# A nanobody against an ArsR family regulator

The target is a DNA-binding transcriptional regulator of the ArsR family from Verrucomicrobiaceae. The nanobody's site is made mostly of helices and adjoining loops, where nonpolar side chains lie among polar and charged ones.

Target sequence: MMKSVMKDLIAFNHALSDDKRWRILQLIMSEALCVCEIADIMKMPQSSVSSHVQVIKKADLLDSERREKWIYYRVQSKHRALLNSIANYFGVSPESEPVMRADAKHAEKRLAKREASCCPRPEELASKIPIKKPTKAGKP

Starting nanobody: QLQLVESGGGLVQAGGSMRLSCAASGTNNIDWMGWHRQAPGKQRELVAKIIVVGAKYDDSVKGRFTISRDNTKNTVYLQMNSLKVEDTAVYYCAAVSFEDDDTVYWGQGTQVTVSS

Predicted structure:
């Protein structure tokens, strides 16, 4: 049974029809992020981000990658040029939108510390995390 | 096709500053732009790249180099401060478009020489 192209079009446009979902889409165009990272970057509750991500996921816009117990999301390769073209057409970018500029700045800071801890929330009771010594690099 | 035009290299004394520019043409659907460098006898290595969500730097240049992008001109800049002799290299602009994410496009390279 062939899938309805009109249904796909409507789901695609629904995913884009919210300013918070648009911001999420822009954050995960070039990088895969988990919900906790997106929430920290956007200064939003994780539950709100998760709900928005589910709408985007239902529109078939996302790839996911599991890394241990975390799921990372990124916009599917086949949609990225179109989404970027829409942004360019309207001139929407961190240069034009203060909230997106803040997102970009927060993303840069969050990703700089990614290797240390991606999602430390399961260790809430262990908020006194000891300073981790660097592992000696011994091989090329 | 995506074309990259670099400018801004040259000779500078240690401790000095220099700004590289790279203008992209042919498409405005650019995923990321950035800079790599190749010192004599060494492999080409990432210096900095800028994507929609921010920038990434090699540890050796953090705090000294700043990458920025002007989307209205599809141009990326590398501001290099506190230059060291070790920064001497050919600097290559690189870009990937969303339309062809299997291909990295390169500029021709510009020599940066830091004298002691």
């Amino acid at each position: 049974m062939m899938k309805s192209v009109m249904k796909d079009l409507i789901a695609f446009n629904h995913a884009l029809s919210d300013d918070k979902r648009w911001r999420i889409l822009q954050l995960i165009m070039s990088e895969a992020l988990c919900v906790c990272e997106i929430a920290d970057i956007m200064k939003m509750p994780q539950s709100s981000v998760s709900s928005h991500v589910q709408v985007i996921k239902k529109a078939d816009l996302l790839d996911s990658e599991r890394r241990e117990k975390w799921i990372y999301y990124r916009v599917q390769s086949k949609h990225r040029a179109l989404l970027n073209s829409i942004a360019n057409y309207f001139g929407v970018s961190p240069e034009s939108e203060p909230v997106m500029r803040a997102d970009a700045k927060h993303a840069e800071k969050r990703l700089a510390k990614r290797e240390a801890s991606c999602c430390p929330r399961p260790e809430e009771l262990a908020s006194k995390i000891p300073i981790k010594k660097p592992t000696k690099a011994g091989k090329p | 096709q995506l074309q990259l035009v670099e400018s801004g290299g040259g000779l500078v004394q240690a401790g000095g500053s220099m700004r590289l520019s790279c203008a992209a043409s042919g498409t405005n659907n650019i995923d990321w732009m950035g800079w790599h460098r190749q010192a004599p006898g060494k492999q080409r290595e990432l210096v900095a790249k800028i994507i929609v969500v921010g920038a990434k730097y090699d540890d050796s240049v953090k705090g000294r180099f700043t990458i920025s992008r002007d989307n209205t001109k599809n141009t990326v800049y590398l501001q290099m401060n506190s230059l060291k002799v070790e920064d001497t290299a050919v600097y290559y602009c690189a870009a990937v478009s969303f339309e062809d994410d299997d291909t990295v496009y390169w500029g021709q390279g510009t020599q940066v020489t830091v004298s002691s």

Numbering runs sequentially along each chain rather than by an antibody scheme. The structures are predictions, and every binding outcome is inferred from them without measurement. Each variant is compared with the parent sequence, the best design up to that point.

## CDR2 and the target's loops and helices

The first variant carries A55S, at a binder alanine that only grazes target E108. The change is expected to enhance affinity and enters the parent sequence. Serine makes no more contact than alanine, but binder V52, V53 and Y57 gain packing against target M29, D103 and E108, respectively. Any benefit is probably indirect, through the seating of the loop.

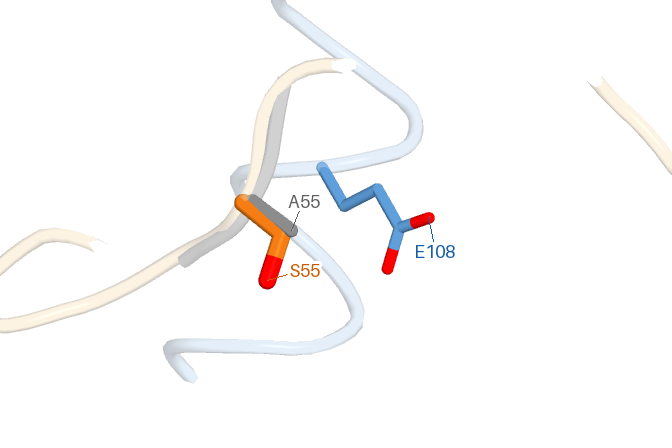
A55S beside target E108, with the old binder laid onto the new pose, the old side chain gray, the new one orange and the target blue. The close-ups each come from a single predicted structure, whose polar contacts are dashed; the discussion ignores those that don't recur across predictions.

K49L replaces a binder lysine that lies at the edge of contact with target S127 and I129. This variant is expected to be a weaker binder. Leucine finds no lasting partner, and the salt bridge from binder R69 to target E95 disappears. The sparse local contacts do not explain the result.

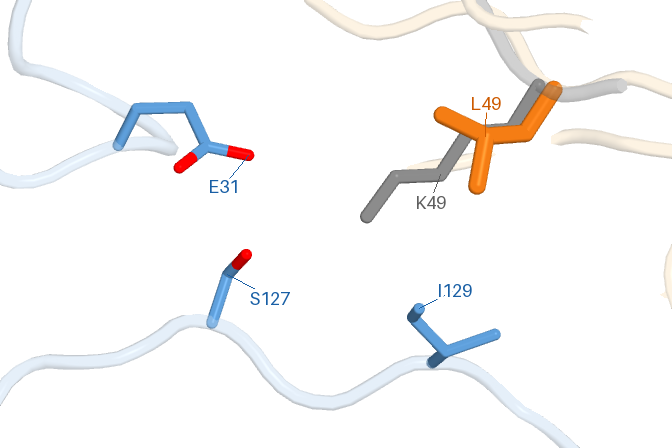
K49L with target E31, S127 and I129.

Binder V53 rests against target Q26, L27, D103 and A104, and V53L enlarges it. The change is expected to reduce affinity. The nanobody shifts, bringing leucine against target L27, E31, A107 and L111, while binder V52, Y57 and R69 lose contacts. Leucine's branched end may fit poorly where valine sits.

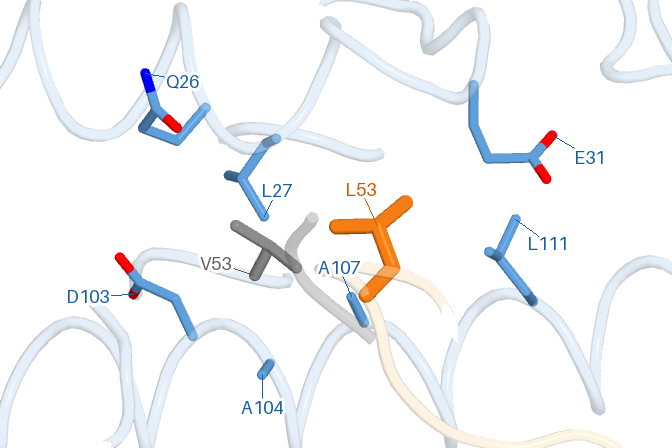
V53L among target Q26, L27, E31, D103, A104, A107 and L111.

I51T puts a smaller, polar residue in place of the isoleucine lying on target S30 and E31. A weaker binder is expected. Threonine keeps only S30, and binder V52 and V53 lose some packing, although V53 gains a backbone hydrogen bond to target E108. Isoleucine's nonpolar bulk seems to help seat its neighbours.

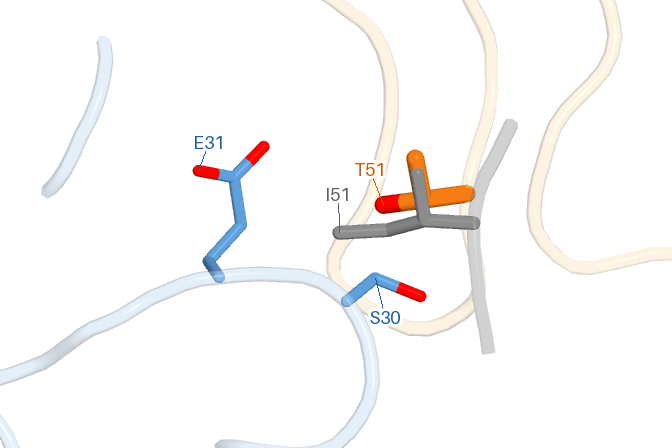
I51T beside target S30 and E31.

## CDR1 alongside CDR2

N29S shortens a binder asparagine that touches target A81 and hydrogen-bonds to N84 and S85. It is expected to reduce affinity sharply. No reliable arrangement of the complex emerges. Asparagine's amide can both donate and accept hydrogen bonds, and serine probably lacks the reach to engage this helix in the same way.

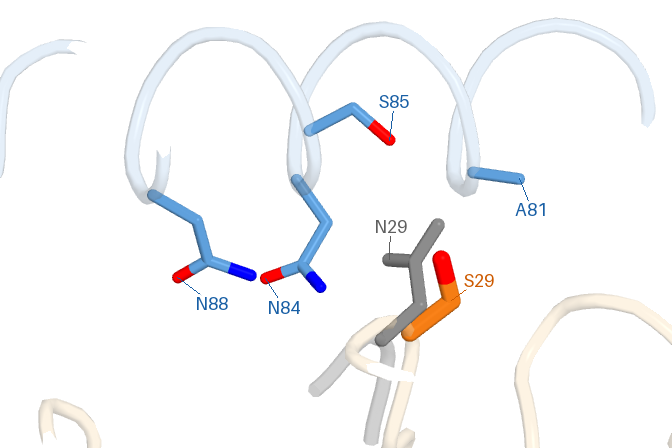
N29S with target A81, N84, S85 and N88.

D31E + V53M alters the binder aspartate hydrogen-bonded to target S30, together with the valine against target Q26, L27, D103 and A104. The variant is expected to be a much stronger binder and becomes the parent sequence. Binder E31 forms a salt bridge with target R74, while M53 covers target Q26, L27 and D103 and extends to P94 and M100. Target E108 trades packing with binder Y57 for a hydrogen bond to the backbone of binder S55. Unbranched, flexible methionine may reach nonpolar surface that valine and leucine cannot fill, though this variant alone cannot divide the credit between the changes.

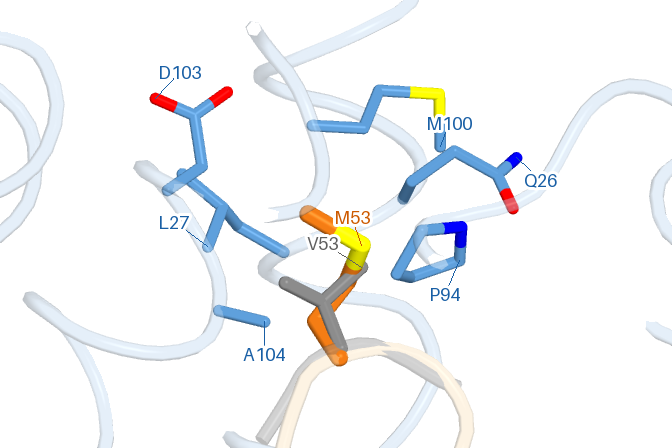
V53M among target Q26, L27, P94, M100, D103 and A104.

## CDR3 and the other loops

D102E lengthens a binder aspartate that has no consistent target contact. Affinity is expected to stay about the same, and the parent sequence keeps D102. Glutamate reaches target K128 in a salt bridge as the nanobody shifts position. The cost of shedding water or of moving may offset the new ion pair.

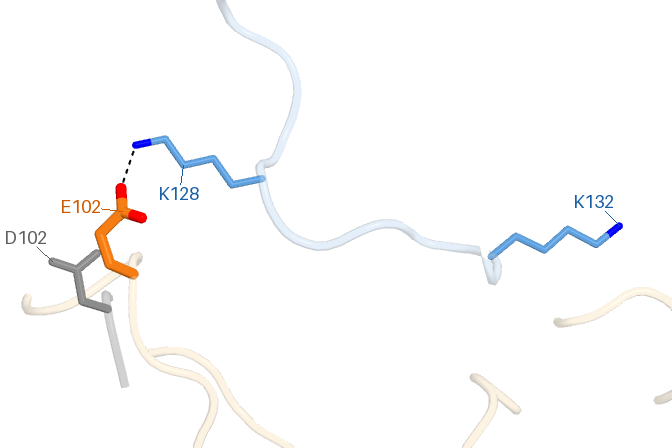
D102E near target K128 and K132.

W32Y + F98M changes two aromatic binder residues: W32 of CDR1 lies on target P130, and F98 of CDR3 sits among target M29, R80, A81 and N84. The pair is expected to reduce affinity greatly. The nanobody can no longer be placed with confidence. Lost aromatic surface is a plausible cause, but either change could be responsible.

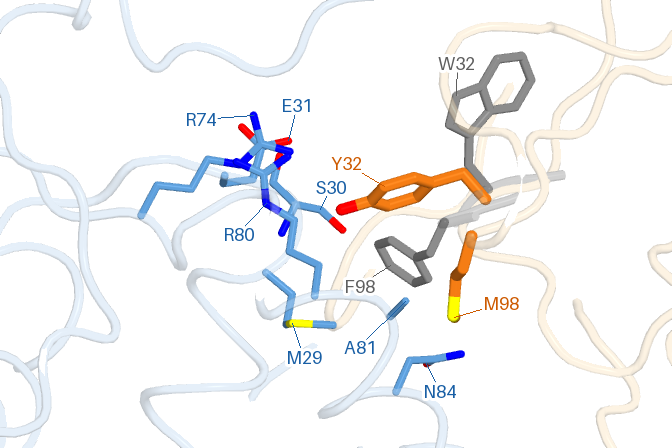
W32Y + F98M laid onto the earlier design's pose, with target M29, S30, E31, R74, R80, A81 and N84.

M53V restores valine where binder methionine spans target Q26, L27, P94, M100 and D103. The result is expected to be a far weaker binder, and its binding mode is unresolved. Because binder E31 stays in place, this comparison isolates methionine and supports the idea that its reach matters.

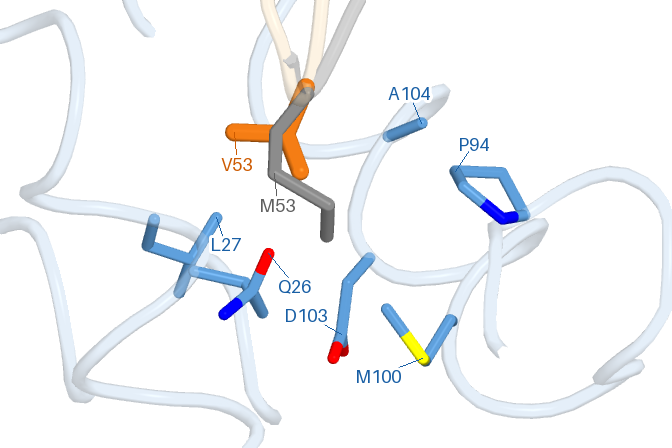
M53V with target Q26, L27, P94, M100, D103 and A104.

F98L removes the binder ring that meets target M29, R80, A81 and N84. This single change is expected to reduce affinity steeply. There is no dependable model of the new contacts. Leucine is also hydrophobic, so the patch appears to need phenylalanine's size or flat face.

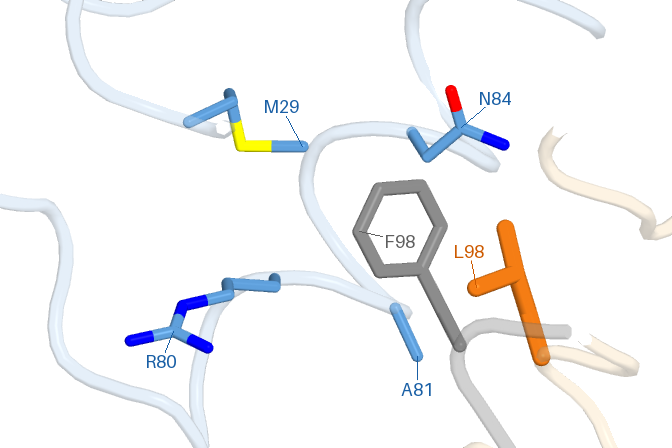
F98L laid onto the earlier design's pose, beside target M29, R80, A81 and N84.

D101E extends a binder aspartate that has no stable target partner in the parent sequence. It is expected to enhance affinity and is carried forward. Glutamate lies along target R80 and forms a salt bridge with it, while binder E31 gains a hydrogen bond to target S127. The extra methylene probably lets one side chain supply both packing and charge pairing.

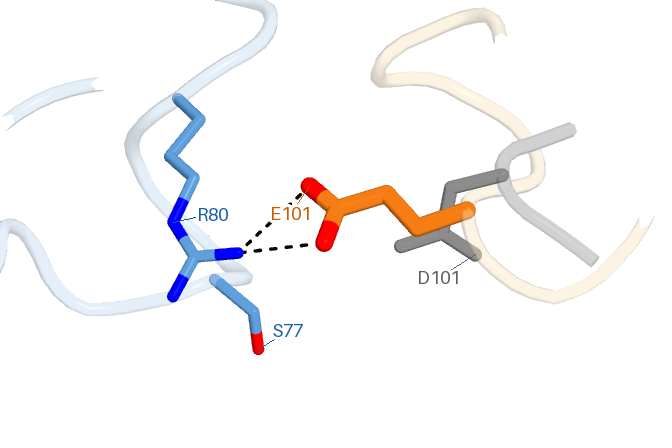
D101E beside target S77 and R80.

I51W + F98N enlarges the binder residue on target S30 and E31 and puts an amide in place of the ring on target M29, R80, A81 and N84. A much weaker binder is expected, with no trustworthy placement on the target. Crowding at position 51 and lost packing at 98 are both plausible, and they cannot be separated here.

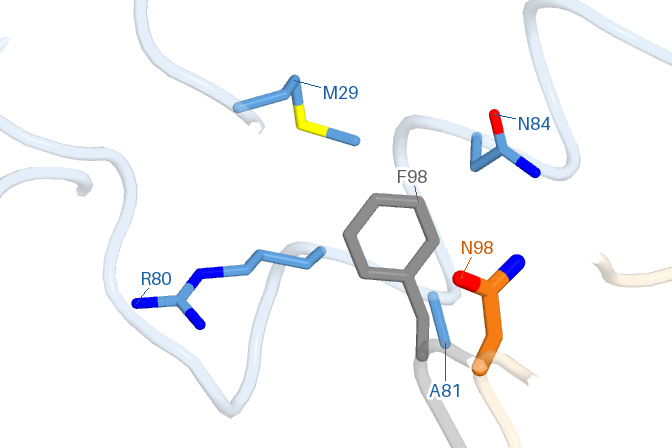
F98N laid onto the earlier design's pose, with target M29, R80, A81 and N84.

F98L recurs, now with binder E101 present and the phenylalanine still against target M29, R80, A81 and N84. Again it is expected to reduce affinity greatly, and the geometry of the complex is uncertain. The nearby glutamate apparently cannot make up for the ring.

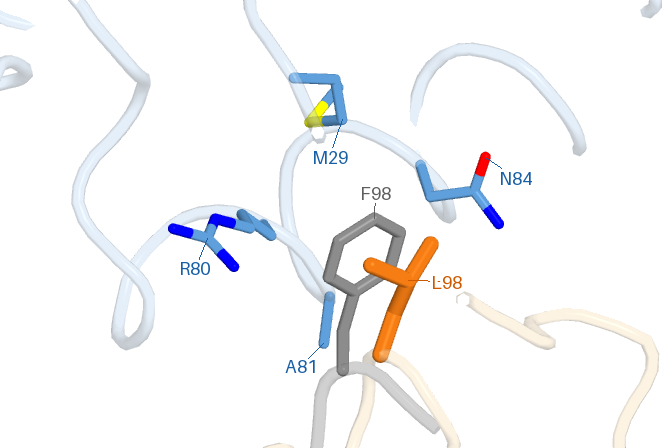
F98L with target M29, R80, A81 and N84.

## The turn of CDR2 and its flanks

G54F adds a large side chain at a binder glycine that just brushes target A104. The variant is expected to be a far weaker binder. Phenylalanine meets target E31, A107 and L111, but the nanobody moves. Binder I51 leaves target E31, and the hydrogen bonds from binder E31 to target S127 and from the binder V52 backbone to target S30 are lost. The turn may need glycine's small size or backbone freedom.

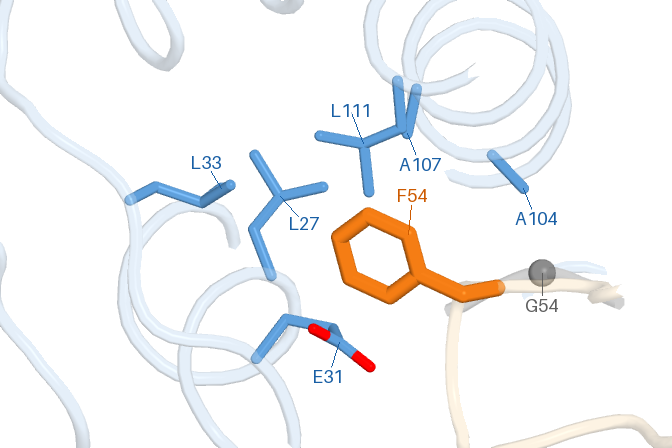
G54F among target L27, E31, L33, A104, A107 and L111.

S55G + E101D trims both the binder serine grazing target E108 and the CDR3 glutamate paired with target R80. Together the changes are expected to reduce affinity severely, and no convincing complex is predicted. The shorter acid may lose its hold on R80 and glycine may loosen CDR2, but their shares are unknown.

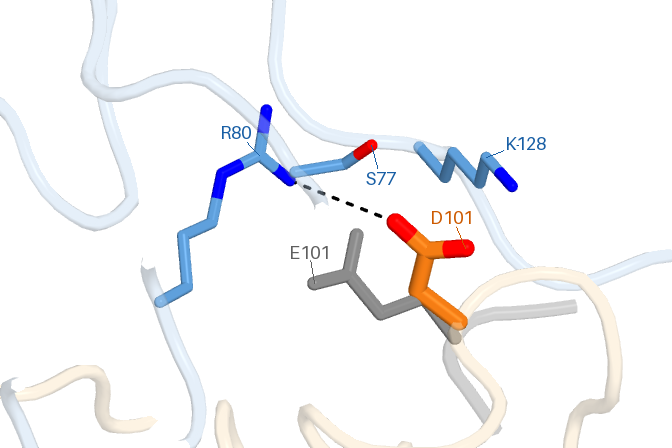
E101D with target S77, R80 and K128.

S55A removes only the hydroxyl from that binder serine beside target E108. Little change in affinity is expected, and the parent sequence retains serine. Alanine's backbone hydrogen-bonds to E108, while binder E31 loses target S127 and binder V104 loses target P130. Serine's earlier advantage therefore seems to depend on the surrounding sequence.

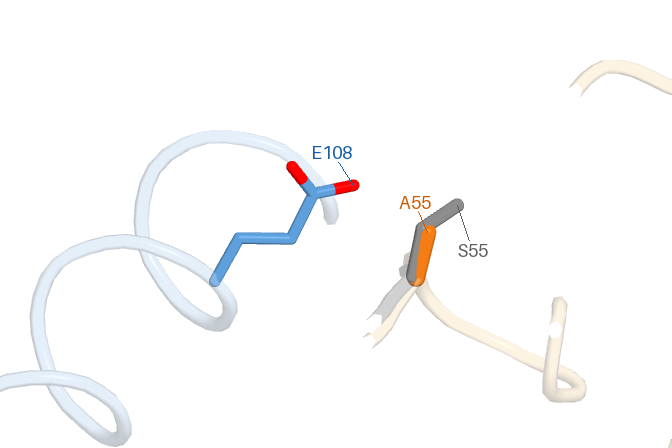
S55A beside target E108.

I51Y places an aromatic ring where binder isoleucine contacts target S30 and E31. It is expected to reduce affinity. Tyrosine touches the same residues, but the binder V52 backbone loses its hydrogen bond to target S30, and binder V104 leaves target P130. Taken with threonine, this suggests a preference for a medium-sized nonpolar side chain.

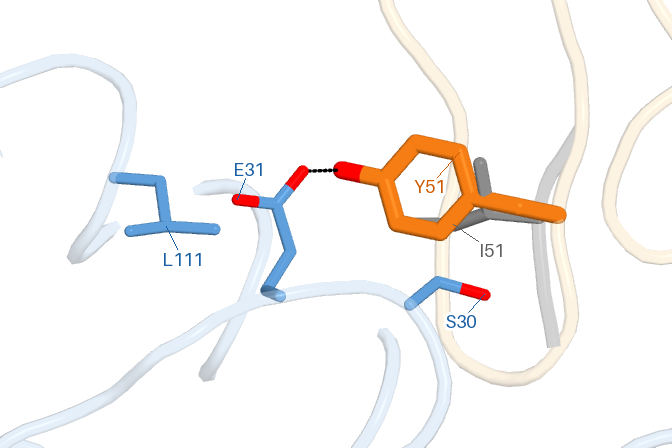
I51Y with target S30, E31 and L111.

M53V is repeated with binder E101 present, where methionine contacts target Q26, L27, P94, M100, D103 and A104. The variant is expected to be a weaker binder, by a smaller margin than before. Valine keeps these partners except M100, and binder Y57 gains packing on target E108. Reaching M100 is thus a likely part of methionine's advantage.

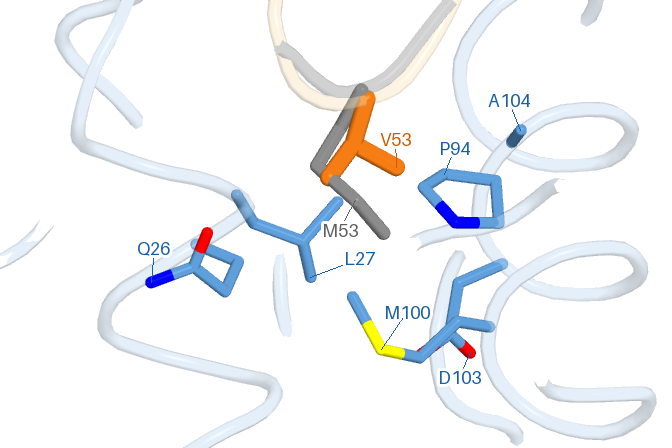
M53V among target Q26, L27, P94, M100, D103 and A104.

## The interface as a whole

The best design carries D31E + V53M + A55S + D101E and is expected to be a much stronger binder than the starting nanobody.

Final sequence: QLQLVESGGGLVQAGGSMRLSCAASGTNNIEWMGWHRQAPGKQRELVAKIIVMGSKYDDSVKGRFTISRDNTKNTVYLQMNSLKVEDTAVYYCAAVSFEDEDTVYWGQGTQVTVSS

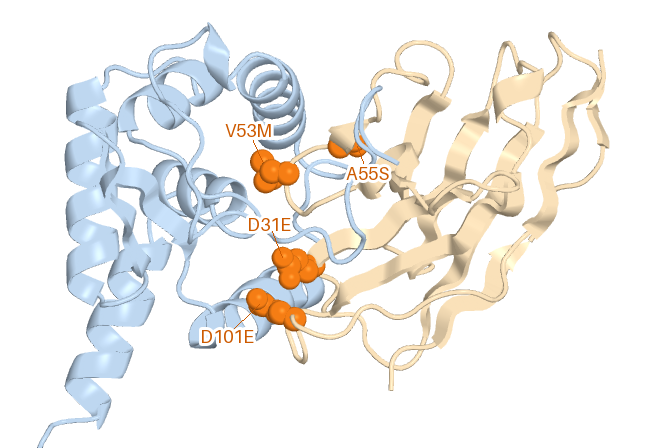
The whole final complex, with the target pale blue, the binder pale orange and the side chains that differ from the start as orange spheres.

The predictions favor a binder that engages this target with all three loops. In CDR1, they favor N29, whose amide meets target N84 and S85. Binder E31 pairs with target R74, although its separate benefit is not established. In CDR2, they favor a medium-sized nonpolar I51, a long, flexible M53 reaching target M100, and glycine at 54, while position 55 accepts serine or alanine in the final setting. In CDR3, they favor the aromatic F98 against target M29, R80, A81 and N84, and a glutamate at 101 long enough to hold R80.

They disfavor shortening binder N29, removing the ring at 98, branched side chains at 53, aromatic bulk at 51 or 54, threonine at 51 and leucine at 49. New contacts that come with a shift of the whole nanobody bring no predicted gain in this series, so the favored changes are those that extend an interface already in place.